Side-chain swaps in a minibinder against mannose-6-phosphate isomerase

An arginine, set in a strand among largely hydrophobic neighbors, was the most distinctive residue of a site on mannose-6-phosphate isomerase from Bacteria candidate phyla. An 84-residue minibinder was modelled against this site and altered one swap at a time. All structures and outcomes here were computed, and none was tested by experiment.

Target sequence: MLEVWKDAPKTQHEERPWGIFTKFSTMHSGITLKEIVVKPMQRLSLQKHLRRDELWIFLSPDMIVDTIAPNGAKETRNPAPVTEGALPRIYIPRNWWHRLTNVGDKTGHLLEISFGEFDEDDIIRLEDDFGRVKTSDKTEK

Starting binder: MKISVKKAKEYANEVLDEYTDEELALPLSNGSKITHKIIIREAFDTLEERAASPDEEIEVDFAAKILGNIGSKELAEKFLEKVQ

That arginine, target R89, initially met E42, T46 and E49 from the binder's second helix. Binder I39, on the same helix, rested on target L111 and I113. The third helix lay against target I31, F115 and the loop around H28, while binder L26 and L28, on the second strand, covered target F24, E35 and L111.

The first step swapped E to S at position 23, in a binder loop, and this seemed inconsequential for predicted binding. The glutamate had no steady partner, and the serine only grazed target W5. Contacts from binder L28 to target L111 and from binder S72 to target V4 disappeared without evident cost. The starting design was retained.

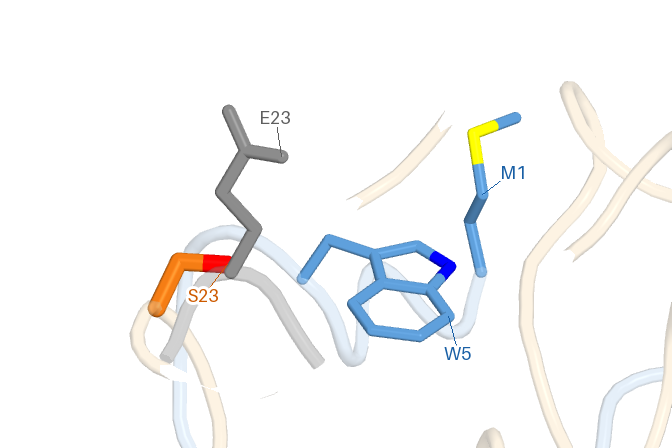
E to S at position 23 near target M1 and W5, with the old side chain gray, the new one orange and target residues blue. The close-ups each come from a single predicted structure, whose polar contacts are dashed; the text counts only contacts that most of the models share.

The second helix was changed by swapping E to D at position 42, and predicted binding was impaired. Glutamate had formed a salt bridge with target R89 and a hydrogen bond to the backbone of target L87. Aspartate, one carbon shorter, kept the bridge and touched target I57 but lost the backbone bond. Binder L28, I34 and H36 also lost contacts. Conserving the charge was evidently not enough, and the swap was dropped.

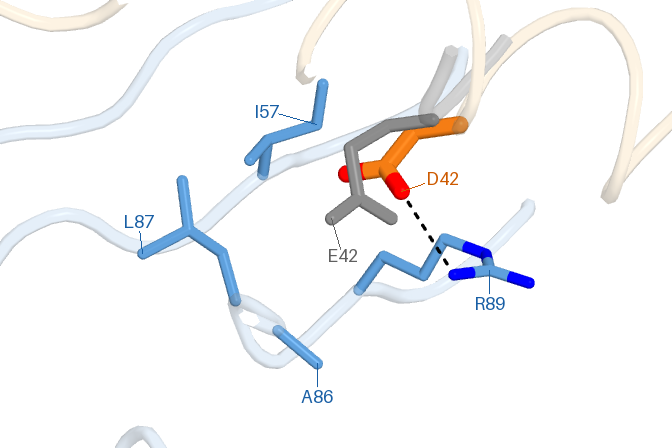
E to D at position 42, with target I57, A86, L87 and R89.

According to the prediction, the variant with H to R at position 36, also in the second helix, bound better than the best design so far. Histidine had packed against target W5 and hydrogen-bonded to it, whereas arginine merely brushed target F24 and L33. Nearby, binder P27 and L28 settled onto target F24, and binder L26 reached target L33. This new hydrophobic packing may have outweighed the losses, which included the bond from binder E42 to the target backbone. R36 was carried forward.

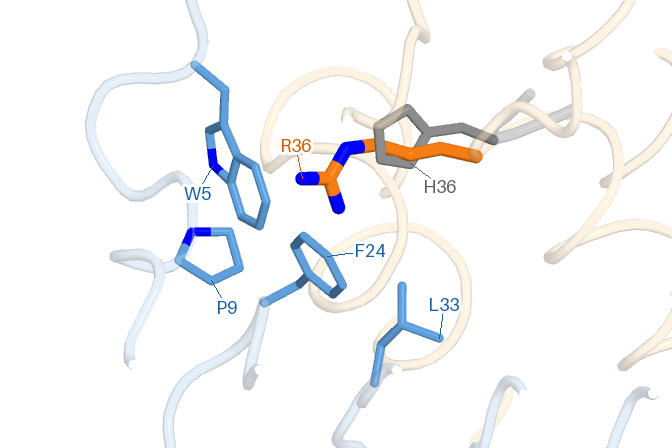
H to R at position 36, with target W5, P9, F24 and L33.

Following a swap of K to L at position 65, in the third helix, the modelled complex showed unchanged binding. In this pose the lysine had only skimmed target S29 and I31, and the leucine lay against target W5 instead. The new nonpolar contact brought no net benefit, so K65 stayed.

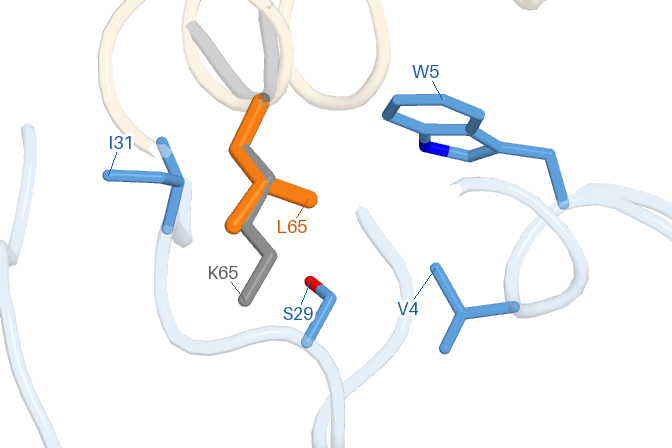
K to L at position 65, with target V4, W5, S29 and I31.

Swapping N to P at position 30, in the loop after the binder's second strand, was expected to lower affinity sharply. Asparagine had rested on target H109, but proline found no lasting partner, and the neighboring binder S29 lost its backbone hydrogen bond to target E35. Proline restricts backbone angles and lacks an amide hydrogen, so it probably disturbed the shape that presented this loop to the target. N30 was kept.

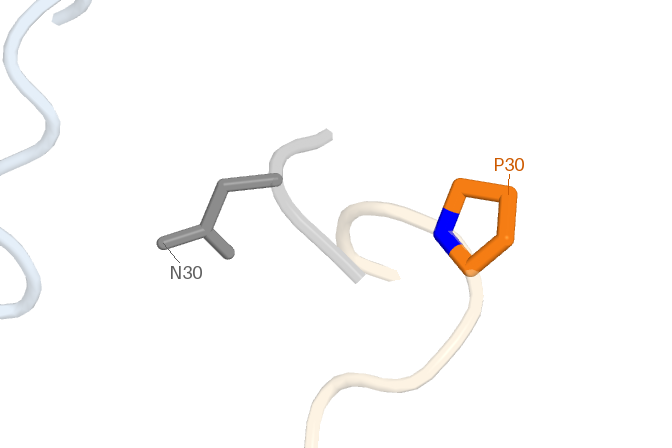
N to P at position 30, with the old binder laid onto the new pose and no target residue close enough to draw.

Once G to A at position 71 was in the sequence, predicted affinity was about the same. Neither residue made steady contact with the target from this place in the third helix. The added methyl group appeared to be tolerated, but new contacts from binder L26 and L28 to target L111 and L59, respectively, gave no advantage. The swap was not adopted.

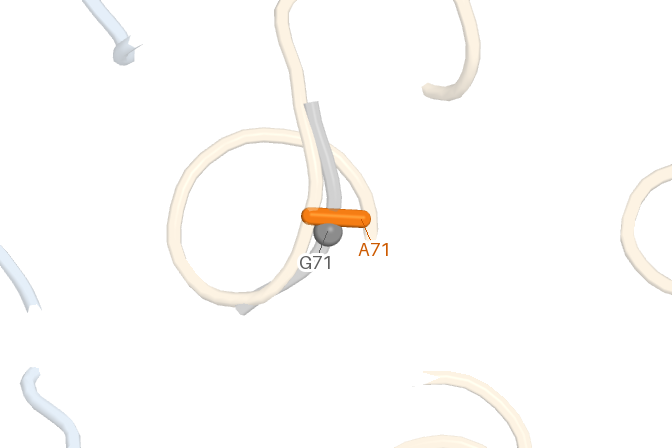
G to A at position 71, with no target residue close enough to draw.

Placed in the best design so far, I to K at position 39 seemed highly unfavorable to predicted binding. From the second helix, isoleucine had nestled against target L33, L111 and I113. The lysine variant could not be placed on the target with confidence, so its contacts were unknown. Burying a charge among these hydrocarbon side chains would be costly, which was the likely explanation. I39 remained.

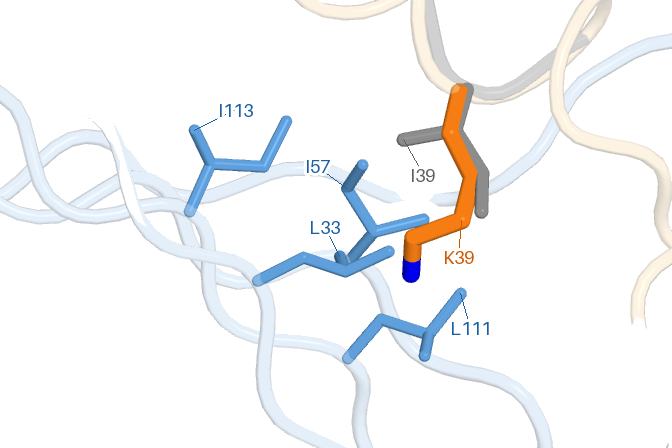
I to K at position 39, with the variant laid onto the earlier design's pose beside target L33, I57, L111 and I113.

The binder was next changed from G to M at position 71, and weaker predicted binding followed. Methionine reached target V4, where glycine had touched nothing. Some contacts formed elsewhere, but binder L26 and I39 left target L33, and binder P27 left target F24. Since alanine had been tolerated, the larger side chain may have nudged the binder off this packing. The glycine was retained.

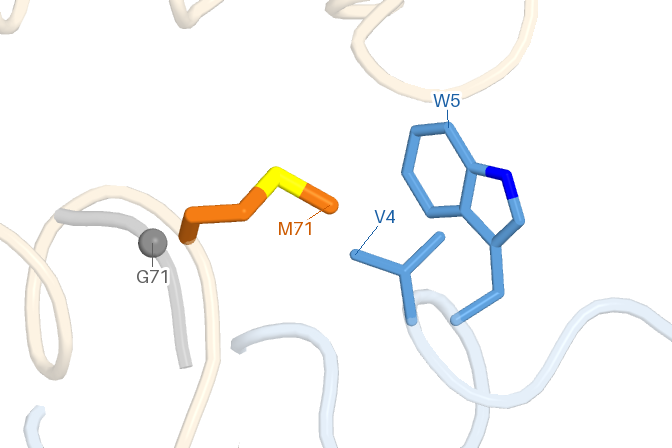
G to M at position 71, with target V4 and W5.

The variant with K to E at position 73, in the fourth helix, was predicted to bind better than the best design so far. Lysine had leaned on target W5, while glutamate packed against target M27 and accepted a hydrogen bond from target H28. The pose shifted: binder K65 gained a hydrogen bond to the backbone of target S29 and packed on target I31, and binder N69 met target T26. A closer fit to this loop apparently more than repaid some lost packing on target F24 and L33. E73 joined R36 in the design.

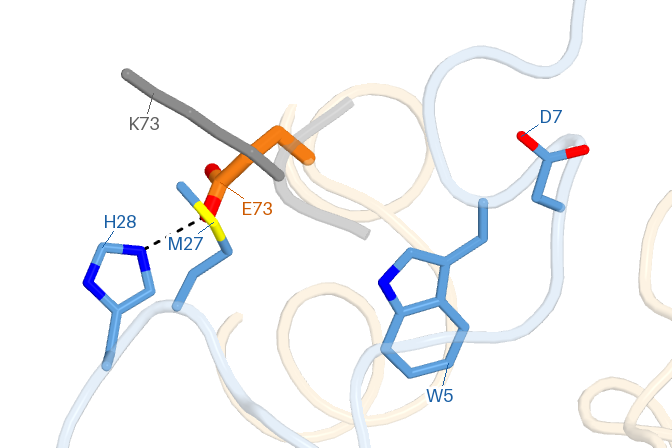
K to E at position 73, with target W5, D7, M27 and H28.

After a swap of Y to K at position 11, in the first helix, the complex showed improved binding in the prediction. Neither side chain had a steady contact with the target. Elsewhere, binder I34 moved from target L87 to L111, binder I38 took up target L87, and binder S29 lost a hydrogen bond to target H109. These small rearrangements did not clearly explain the gain. K11 was carried forward.

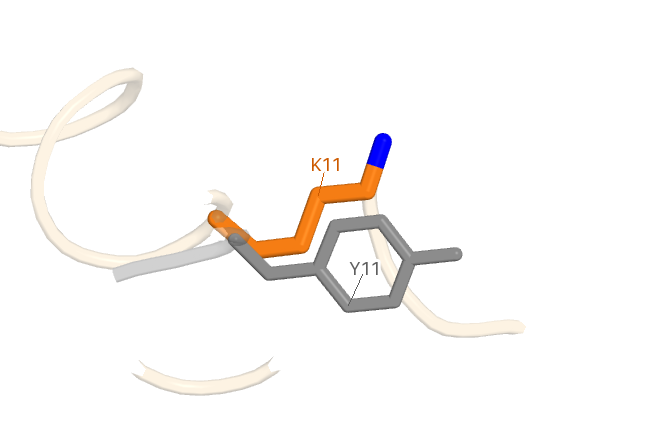
Y to K at position 11, with no target residue close enough to draw.

Swapping N to D at position 69, in the third helix, was expected to reduce affinity. Asparagine had packed against target T26, H28 and I31 and hydrogen-bonded to the backbone at H28 and I31. Aspartate still touched I31, but bonded to target S29 instead, while binder F62 and K65 slipped off I31. An amide can both donate and accept hydrogen bonds, whereas a carboxylate can only accept them, which probably made it a poorer match for this backbone. N69 stayed.

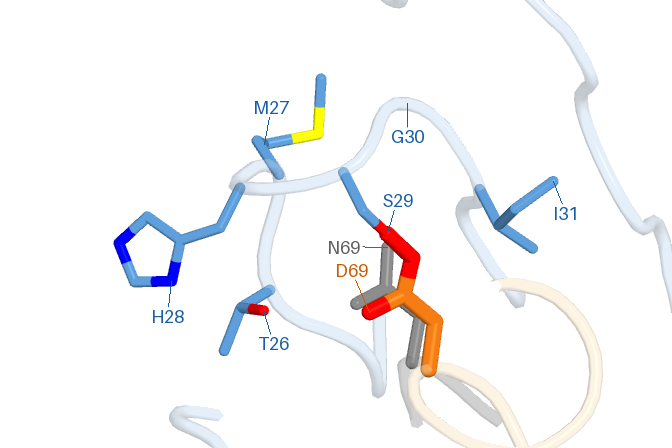
N to D at position 69, with target T26, M27, H28, S29, G30 and I31.

With E to M at position 22 in the sequence, computed affinity was essentially unchanged. The glutamate, in a binder loop, had no regular partner, and methionine made only glancing contact with target W5. Like its neighbor at position 23, this residue seemed peripheral to the interface. The swap was set aside.

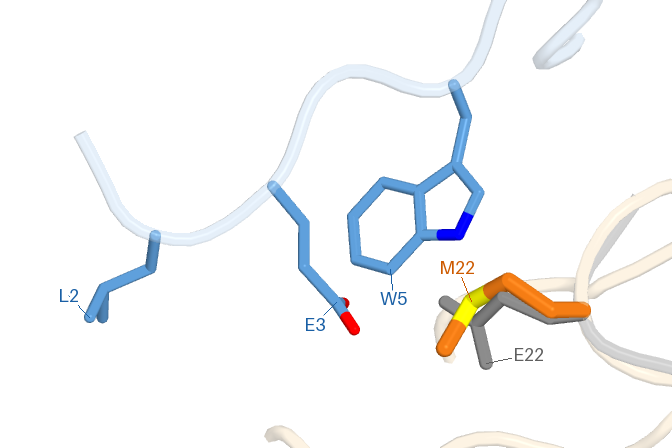
E to M at position 22, with target L2, E3 and W5.

A swap of L to F at position 28, in the second strand, appeared strongly unfavorable to predicted binding. Leucine had fitted against target E35 and H109. Phenylalanine kept E35 but exchanged H109 for target L111. Meanwhile binder I34 lost target L111, binder L26 lost target F24, and binder E42 lost target I57. The rigid ring was probably too bulky for the space and displaced other packing. L28 was kept.

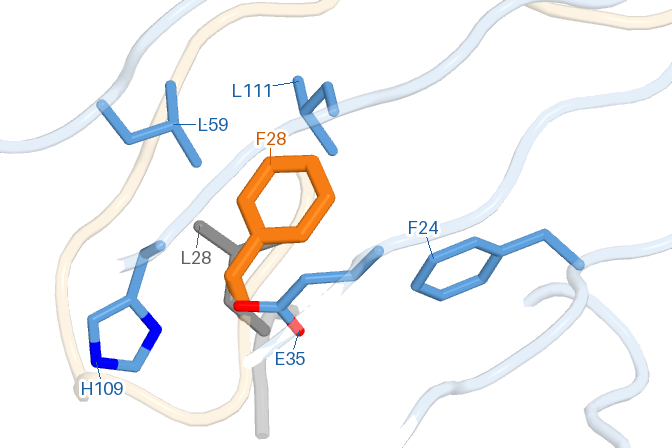
L to F at position 28, with target F24, E35, L59, H109 and L111.

The third helix was changed by swapping I to K at position 70, and the predicted result was a large impairment. Isoleucine had packed on target I113, but lysine left that residue and scarcely reached target T26. The pose shifted, and binder L26, I34 and K65 lost contacts with target F24, L111 and the S29 backbone, respectively. As at position 39, a charged side chain seemed ill suited to the hydrophobic surface around target I113. The isoleucine remained.

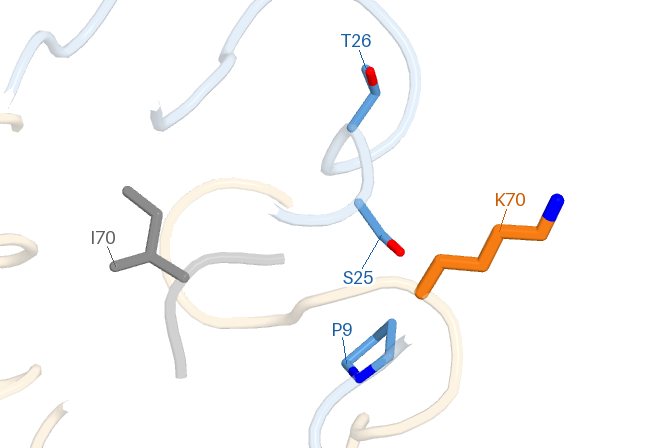
I to K at position 70, with the old binder laid onto the new pose beside target P9, S25 and T26.

According to the prediction, the variant with I to L at position 34 bound about as well as the best design so far. From the third strand, isoleucine had rested on target L111, and leucine lightly touched both L111 and target L59. The two isomers share their size and nonpolar character, and the difference in branching seemed to matter little. I34 was left in place.

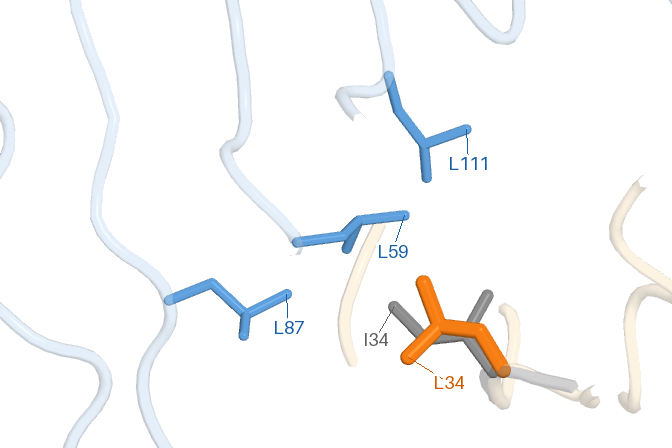
I to L at position 34, with target L59, L87 and L111.

Following a swap of E to P at position 42, modelled binding was about the same. Proline kept the glutamate's packing on target I57 but gave up the salt bridge to target R89. Binder I39 gained target L33, while binder I34 and K65 each lost some packing. Aspartate had kept the bridge and fared worse, albeit in an earlier design, so that bridge did not appear to decide the outcome at this position. E42 was retained.

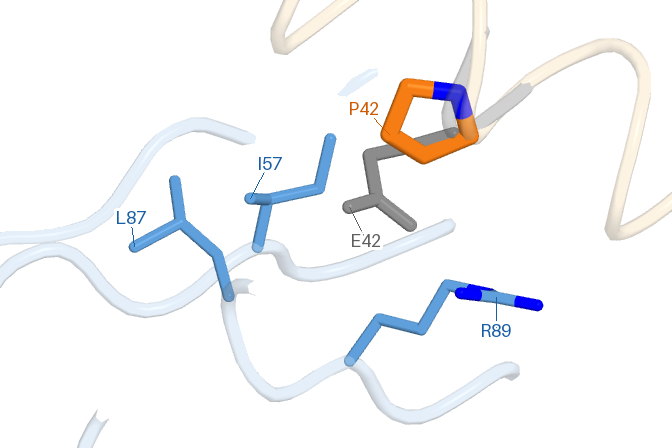
E to P at position 42, with target I57, L87 and R89.

Swapping D to P at position 45, further along the second helix, was expected to lower affinity. Both residues lay at the very edge of contact with target R89, so the contacts did not account for the decline. Proline may have strained the helix just ahead of binder T46 and E49, or the loss of negative charge near the arginine may have mattered. D45 stayed.

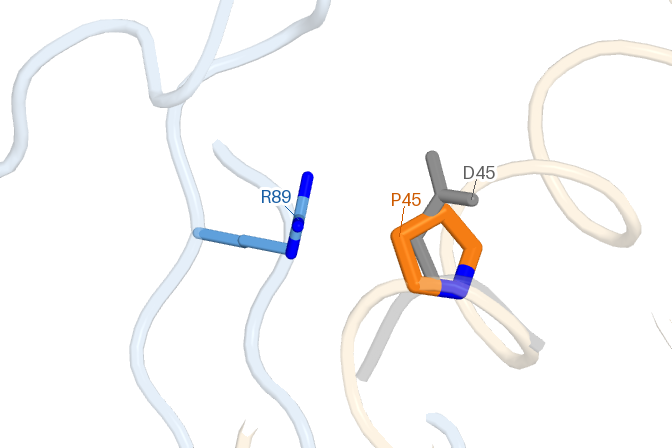
D to P at position 45, with target R89.

Once N to M at position 69 was introduced, predicted affinity was much lower. Methionine lay against target M27, S29 and I31, but its side chain could not replace asparagine's hydrogen bonds to the backbone of target H28 and I31. Binder K65 also lost its packing on target H28. Together with the aspartate result, this suggested that the loop needed the amide's particular bonding pattern. The swap was discarded.

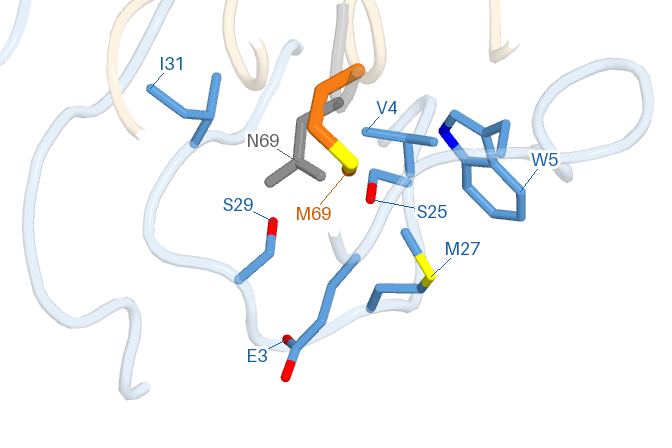
N to M at position 69, with target E3, V4, W5, S25, M27, S29 and I31.

In the best design so far, E to I at position 73 seemed unfavorable to predicted binding. The glutamate by then only lightly touched target M27 and H28, and isoleucine had no steady contact at all. Binder K65, however, lost its packing on target H28 and I31 and its bond to the S29 backbone. Glutamate had now outperformed both lysine and isoleucine, perhaps by helping to seat the third helix against this loop. E73 was kept.

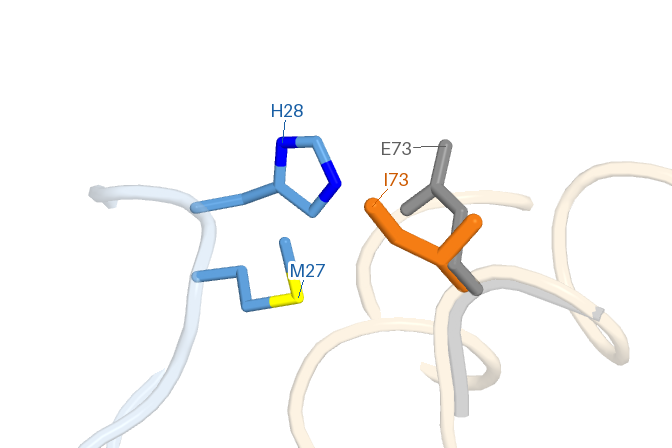
E to I at position 73, with target M27 and H28.

The best design overall carried three swaps: H to R at position 36, K to E at position 73 and Y to K at position 11. It was predicted to bind far better than the starting design, and its interface was modelled with confidence.

Final binder: MKISVKKAKEKANEVLDEYTDEELALPLSNGSKITRKIIIREAFDTLEERAASPDEEIEVDFAAKILGNIGSEELAEKFLEKVQ

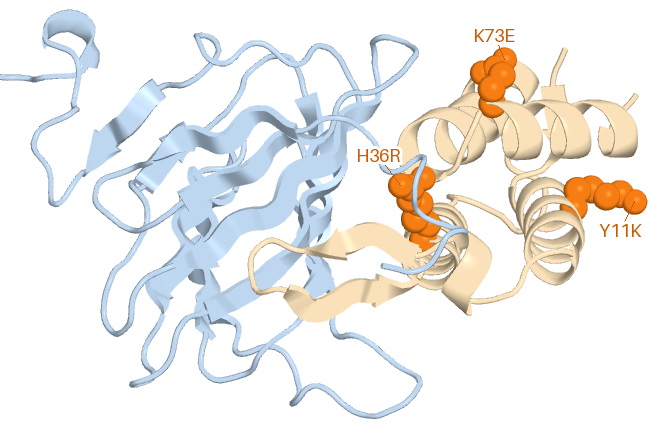
The whole final complex, with the target pale blue, the binder pale orange and the side chains that differ from the start as orange spheres.

The predictions favored a binder with aliphatic side chains on the target's hydrophobic strands: isoleucine at position 39 against target L111 and I113, isoleucine at 70 against target I113, and leucine at 28 beside target E35 and H109. Position 34 accepted either isoleucine or leucine. Binder L26 on target F24, and binder F62 and I66 on target I31 and F115, extended this surface, although they were never varied.

At the polar margins, the predictions favored asparagine at position 69 for bonding to the backbone of target H28 and I31, glutamate at 73 nearby, and asparagine over proline at 30, next to the serine that bonded to target E35. Target R89 was met by binder E42, T46 and E49, though the salt bridge from position 42 appeared dispensable. Arginine at 36, which ended against target P9, and lysine at 11 were also preferred, apparently for indirect reasons. The choices to avoid were lysine at 39 or 70, added bulk such as phenylalanine at 28 or methionine at 71, proline at 30 or 45, aspartate at 42, and replacements that gave up the amide at 69 or the acid at 73.